# Fitting a helical minibinder to dihydroneopterin aldolase

An asparagine, set in a loop just ahead of two consecutive prolines, marked the binding site on dihydroneopterin aldolase from Streptococcus halichoeri. Around it lay hydrophobic loop residues, strands bearing an arginine and a tyrosine, and a short helix of mixed charged and nonpolar side chains.

Target sequence: MDKILLNGCRYYGYHGALKEENVLGQIFVIDLELGLDLTPAGRSDQVEDTVHYGLVYETIQKEVEQTRHQLIEHLAETICQQLFREYALIQTICITIRKENPPIAGHYDSVGIYLERSR

Starting minibinder, 93 residues: SADDELVDDPDAAEVGVEIVDDLRERLIEAGLSVPTEGEFDRIKAKGAAKMEALQAAKRKEVGRKLTRREQRQLAARVRSFIRQQIILTLLAQ

This is the structural model for those sequences.
Amino acid sequence: MDKILLNGCRYYGYHGALKEENVLGQIFVIDLELGLDLTPAGRSDQVEDTVHYGLVYETIQKEVEQTRHQLIEHLAETICQQLFREYALIQTICITIRKENPPIAGHYDSVGIYLERSR
Amino acid sequence: SADDELVDDPDAAEVGVEIVDDLRERLIEAGLSVPTEGEFDRIKAKGAAKMEALQAAKRKEVGRKLTRREQRQLAARVRSFIRQQIILTLLAQ
Repeated sequence: MDKILLNGCRYYGYHGALKEENVLGQIFVIDLELGLDLTPAGRSDQVEDTVHYGLVYETIQKEVEQTRHQLIEHLAETICQQLFREYALIQTICITIRKENPPIAGHYDSVGIYLERSR
Repeated sequence: SADDELVDDPDAAEVGVEIVDDLRERLIEAGLSVPTEGEFDRIKAKGAAKMEALQAAKRKEVGRKLTRREQRQLAARVRSFIRQQIILTLLAQ
């Protein structure tokens, strides 16, 4: 299945199970793969035949910045459901949400989750 | 737009101080524990070093001065890093 990619989308949000996370916030890094048939847009050169990744970026921004969840698993689920509601063409979503600065001591680049959802 | 204007790098130490002062205030307003002044001094130093490193890496990547937008994006990453240092300091208490 063809894919639209949004990689390394960075947002400042207040999700987390610790009160300090909810008060101080942190950066969340989101990767998306949007599964849809890109053949119509590839042939027509018409913007209405695809999904506008700039608008998708803004939808994610609203979900991350205007909500507050304990779990990034729930944030990921909420984002997927909102994208399915707004974009009828999307058939599948693969989403990764990472915290580069979790409240965990250690040497790593990030921690995170990966979810797959189908319409 | 003004966000696409190329700008000189802000002073990394000042960025660190401004972020720490804001996060300290947020902790106080929320009634949460606050690091000591000595702990904040060490966190400010780490934040400044992080900002300098991010600015240098970004300039190398793009091959030019950074835009105002790019500087805000780096400051947001430094804020997230400083916030992590604060939380780890409080958890170690």

All structures and effects described here were computed, and none was confirmed by experiment. At each step, mutations were applied to the best design so far, called the reference. Residues belong to the binder unless identified as the target's.

## Helix 3 and the neighbouring loop

Step 1 combined A30V in helix 1 with L91F near the end of helix 3. A30 had rested against target V23, while L91 only grazed target P103. The pair was predicted to be neutral, and the starting design remained the reference. V30 kept the same partner and F91 reached target L18 and E20, but I87 lost target E21, so gains and losses may have cancelled.

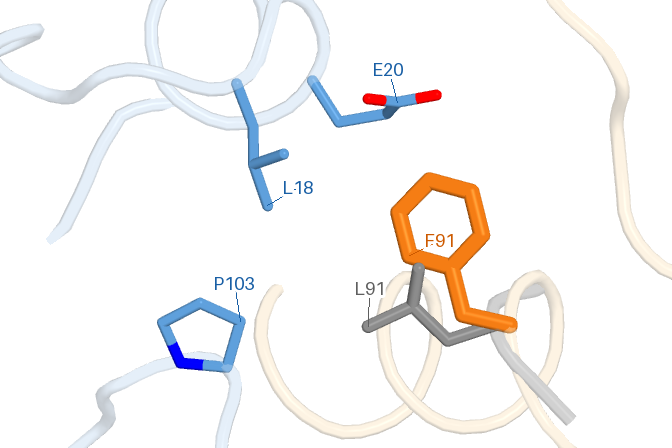
L91F beside target L18, E20 and P103, with the old side chain gray, the new one orange and target residues blue. In every panel, a dashed line is a polar contact in that particular model; a bond that most other predictions lack is treated as absent in the text.

Step 2 made R77E, S80L and I87Y along helix 3. R77 had lain against the like-charged target R10, S80 had hydrogen-bonded to target N101 and the backbone of target I27, and I87 had touched target E20 and E21. Predicted binding was far weaker. The binder could not be placed reliably, leaving no contacts to show which mutation was responsible.

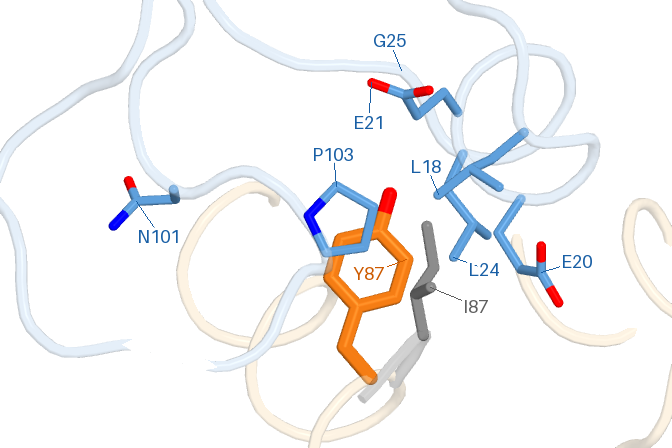
I87Y with target E20, E21, L24 and P103.

Step 3 introduced S80Y, R83N and I87Y. Between S80 and I87, R83 had stretched along target L24, G25 and Q26, hydrogen-bonding to target Q26 and the backbones of target G25 and N101. Predicted affinity decreased sharply, and no dependable complex emerged. Two added aromatic rings may have crowded this face of the helix.

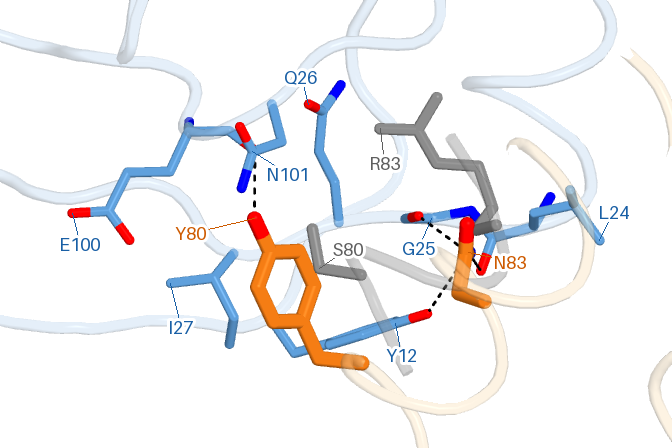
R83N and S80Y with target G25, Q26, I27 and N101.

Step 4 replaced two hydrophobic residues with amides, through L32Q and I87N. Loop residue L32 had covered target K19, E20 and V23, and I87 had met the same target helix. The predicted effect was strongly negative. The binder shifted, with Q32 retaining only target K19 and N87 just brushing target L24. Nonpolar packing at one or both positions probably helped to seat it.

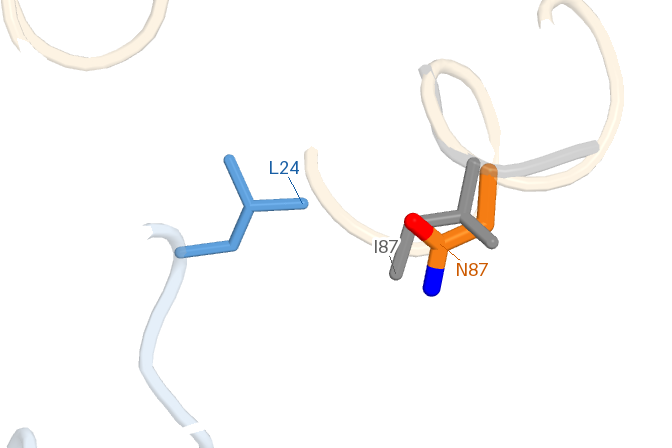
I87N near target L24, with the old binder overlaid on the new pose.

Step 5 brought together L23I, L32W and R77F. L23 in helix 1 had leaned on target L24, L32 on the same target helix, and R77 on target R10. This variant was predicted to bind far worse. Its placement was uncertain, so overcrowding by the tryptophan was only one possible explanation.

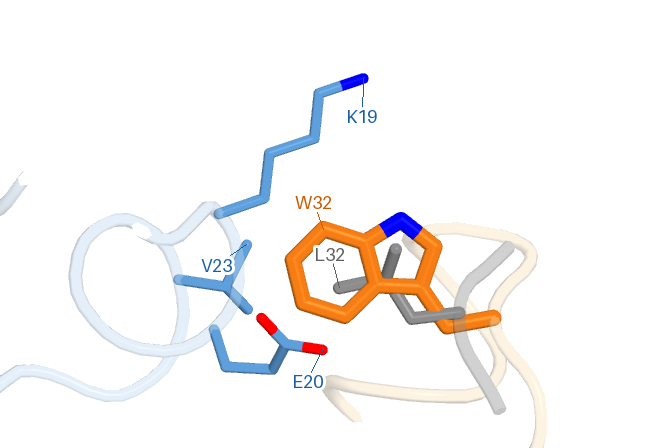
L32W with target K19, E20 and V23.

## Along the target's strands and proline loop

Step 6 paired R79S with L91K in helix 3. R79 had both packed against and hydrogen-bonded to target Y12, whereas L91 had made little contact. Predicted affinity decreased greatly. K91 reached target L18, but S79 had no stable partner. R83 traded its bond with target Q26 for one with target Y12, and S80 lost its bond to target N101, suggesting that the central polar network had been disturbed.

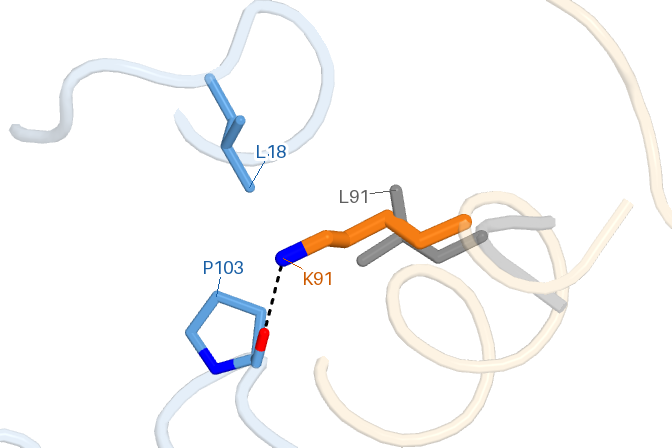
L91K with target L18 and P103.

Step 7 tested Q84E with L91M at the edge of the site. Q84, in helix 3, had hydrogen-bonded to target N101 and the backbone of target P102. The mutations were predicted to be strongly deleterious. E84 kept only the first bond, M91 remained peripheral, and L88 lost its packing on target I104 and A105. A likely cause was that charged glutamate, unlike glutamine, cannot donate a hydrogen bond to a backbone carbonyl.

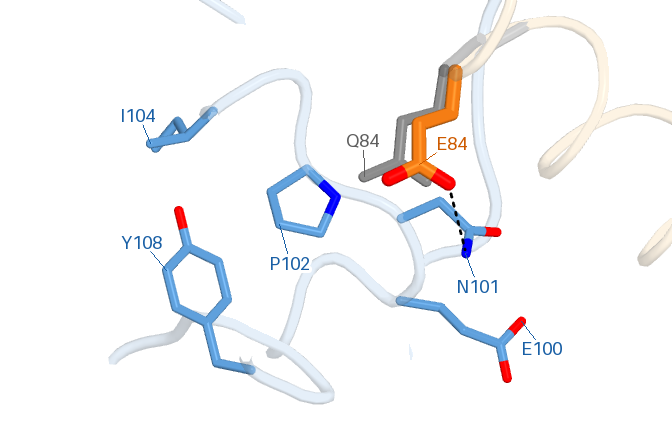
Q84E with target E100, N101, P102 and I104.

Step 8 enlarged three side chains with L27Y, A76M and I87F. L27 in helix 1 had contacted target L24, A76 in helix 3 had skimmed target Y12 and I27, and I87 had faced target E20 and E21. Predicted binding was much weaker. Y27 kept its partner, M76 spread over target R10, Y11, Y12 and I27, and F87 moved to target P103 and I104. Meanwhile L32 lost target E20 and S80 lost target Q26, so the added bulk apparently made new contacts at the expense of the existing fit.

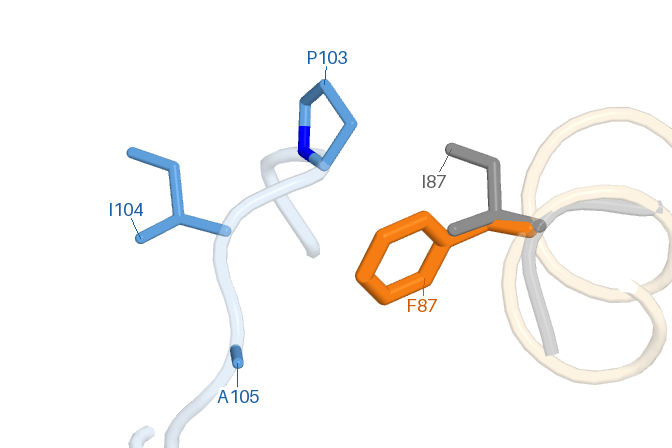
I87F near target P103, I104 and A105, with the old binder overlaid on the new pose.

## The charged patch and the target's helix

Step 9 combined L27A, which shortened a side chain touching target L24, with R77E, which reversed the charge beside target R10. The predicted effect was positive, and this design became the reference. A27 scarcely reached target L24, while E77 formed a salt bridge with target R10 and contacted target I27. Turning repulsion into attraction plausibly outweighed the nearby negative charge of target E100, although the two mutations were not separated. In hindsight, S80L or I87Y was the likelier problem in step 2.

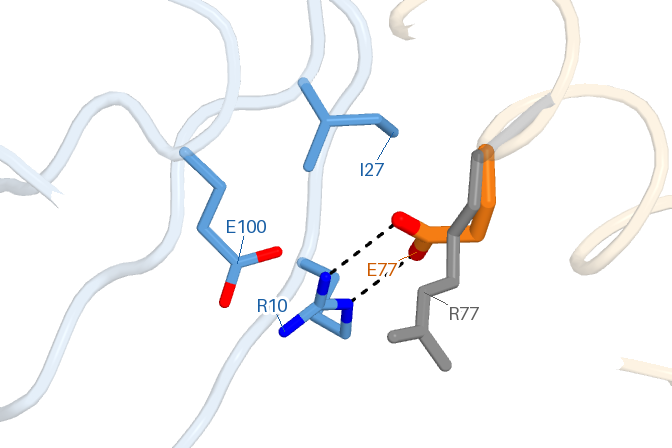
R77E with target R10, I27 and E100.

Step 10 applied A27P, E77Q and F81W. E77 had held the salt bridge, while A27 and helix 3 residue F81 had lightly touched target L24 and N101, respectively. The variant was predicted to bind far worse and had no trustworthy placement. Proline may have distorted helix 1, and glutamine lacked the charge to complement target R10, but neither effect was isolated.

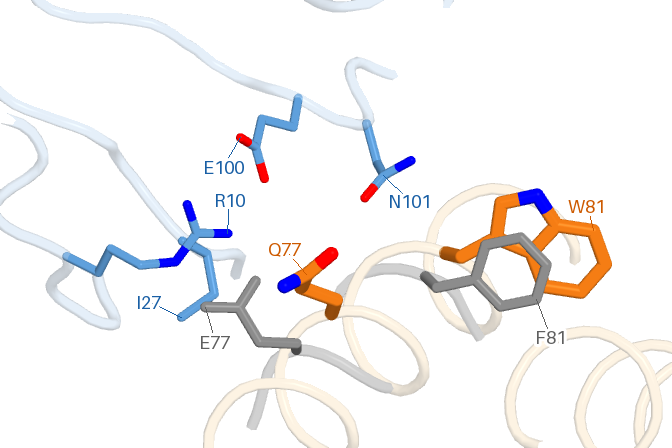
E77Q and F81W with target R10, I27, E100 and N101.

Step 11 made E77K, S80A and L91H, altering the partner of target R10, the serine bonded to target I27 and N101, and the peripheral leucine. Predicted affinity decreased steeply. K77 again put a positive charge near target R10, and H91 only grazed target E20. A80 fitted against target Q26, I27 and N101 but, lacking a hydroxyl, formed neither bond. Repulsion and lost hydrogen bonding probably both contributed.

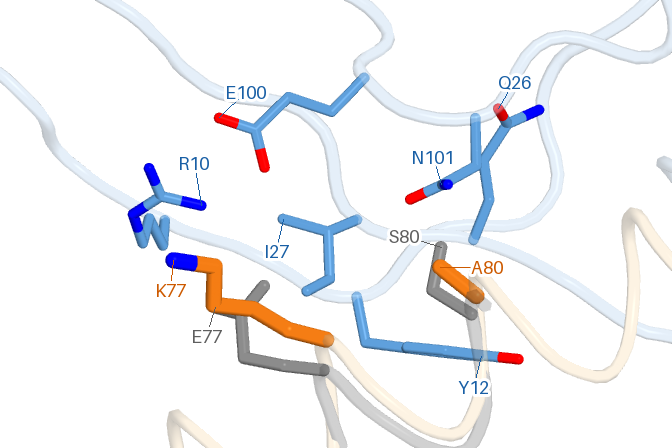
S80A and E77K with target R10, Q26, I27 and N101.

Step 12 introduced L23F, L32M and R79K. The leucines had lain against the target's helix, and R79 had bonded to target Y12. The set was predicted to be highly deleterious. F23 stayed on target L24, M32 exchanged target K19 for target L24, and K79 touched target Y12 without a hydrogen bond. S80 also lost target Q26. Preserving charge and hydrophobicity was apparently not enough when shape changed.

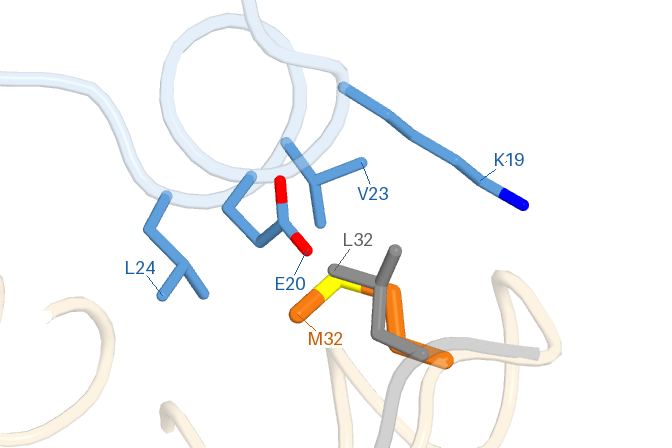
L32M with target K19, E20, V23 and L24.

Step 13 combined A27M, R79Y and F81W. Of the old residues, only R79 had made substantial contact, with target Y12. Predicted binding was weaker. M27 packed against target L24, Y79 found no lasting partner, and W81 barely reached target N101. The E77 salt bridge also disappeared, an indirect change that may explain the decline.

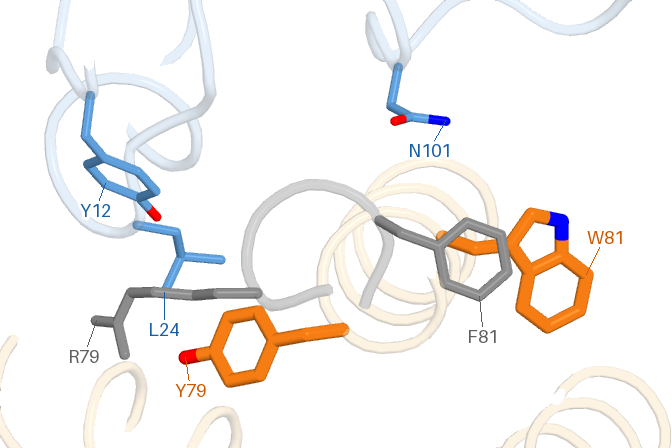
R79Y and F81W with target Y12, L24 and N101.

## The centre of the interface and its surroundings

Step 14 paired S80L with L91W. S80 had nestled against target Q26 and I27, while L91 lay at the rim. The predicted effect was strongly negative, with no reliable binding arrangement. As in step 2, leucine at position 80 offered no hydroxyl and may have been too large, though the tryptophan could also have contributed.

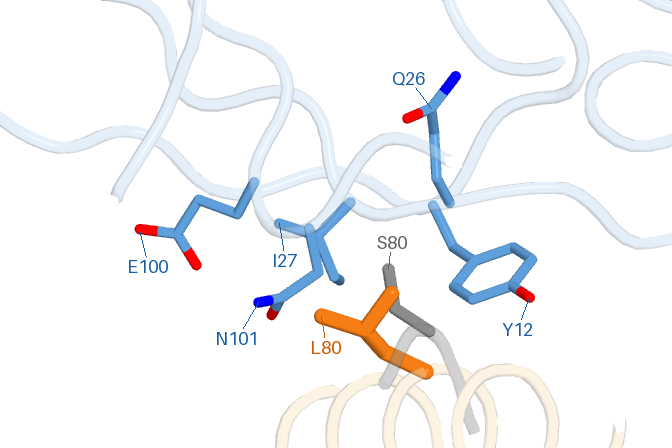
S80L with target Q26, I27 and N101.

Step 15 made P10E in a loop, D21E in helix 1 and K58R in helix 2. None of the old residues had consistently touched the target. Predicted affinity was essentially unchanged, and the step 9 design remained the reference. The new side chains also stayed clear of the target, which probably explains the small effect.

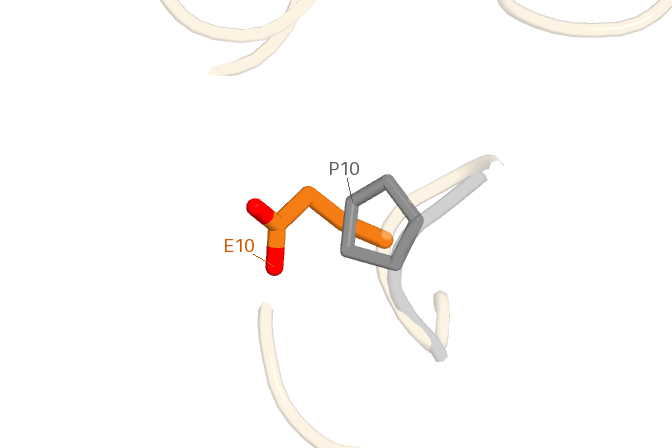
P10E, with no target residue close enough to be drawn.

Step 16 introduced R26K in helix 1 with Q73E and R83S in helix 3. R26 had brushed target V23 and L24, and Q73 target R10 and I27. R83 had hydrogen-bonded to target G25, Q26 and N101. This design was predicted to bind far better and became the reference.

K26 and E73 made little or no contact. S83 retained the packing on target L24 and the bond to the backbone of target G25, while I86 gained target L24 and I87 gained target E21 and L24. The smaller serine may have let helix 3 settle closer, outweighing the lost hydrogen bonds, including that between R79 and target Y12. Its contribution was not separated from those of the other two mutations.

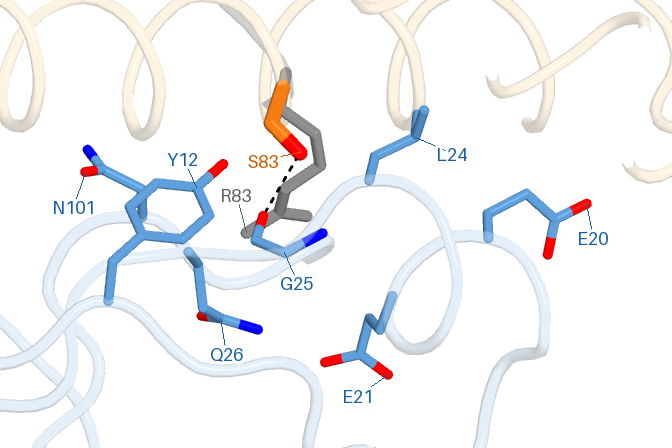
R83S with target L24, G25, Q26 and N101.

Step 17 tested S80Q and L91F. S80 had still bonded to target I27 and N101, and L91 had grazed target L18 and P103. Predicted binding was far weaker. F91 remained marginal, Q80 kept the backbone bond to target I27 but lost target N101, and S83 lost its bond to target G25 while forming others. Because L91F had been tolerated in step 1, albeit in another background, the longer side chain at position 80 was the likelier cause.

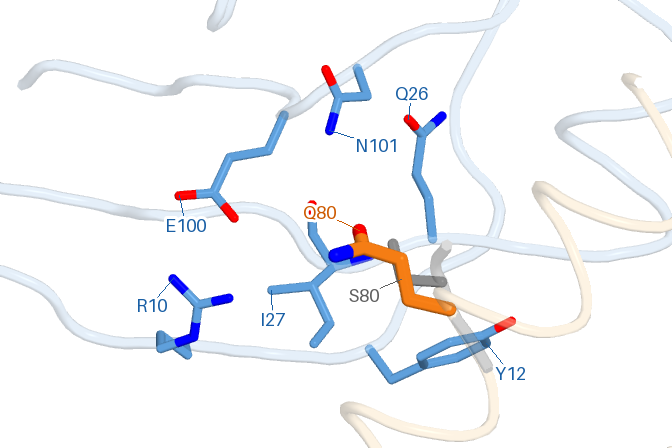
S80Q with target Y12, Q26, I27 and N101.

## The interface as a whole

The best design came from step 16. It carried R26K, L27A, Q73E, R77E and R83S, had a confidently modelled interface, and was predicted to bind far better than the start.

Final sequence: SADDELVDDPDAAEVGVEIVDDLREKAIEAGLSVPTEGEFDRIKAKGAAKMEALQAAKRKEVGRKLTRREQRELAAEVRSFISQQIILTLLAQ

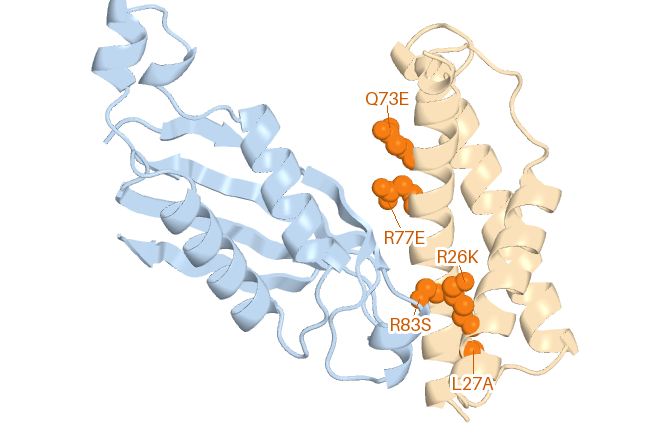
The final complex, with the target pale blue, the binder pale orange and side chains that differ from the start as orange spheres.

Because every step combined mutations, the preferences of single positions remained inferences. Along helix 3, the predictions favored an acidic residue at 77 opposite target R10, and small hydrogen-bonding side chains in the centre: S80 for target I27 and N101, and S83 for target G25. They also favored a hydrogen-bond donor, Q84, beside target N101 and P102, and keeping R79 against target Y12.

Around this polar centre, the predictions favored aliphatic packing, with L23, A30, L32, I86 and I87 on the target's helix and L88 on target P103, I104 and A105. They disfavored designs with a positive charge at 77, an acid at 84, a proline within helix 1, aromatic or polar replacements at 32 and 87, or a residue at 80 that was larger than serine or lacked its hydroxyl.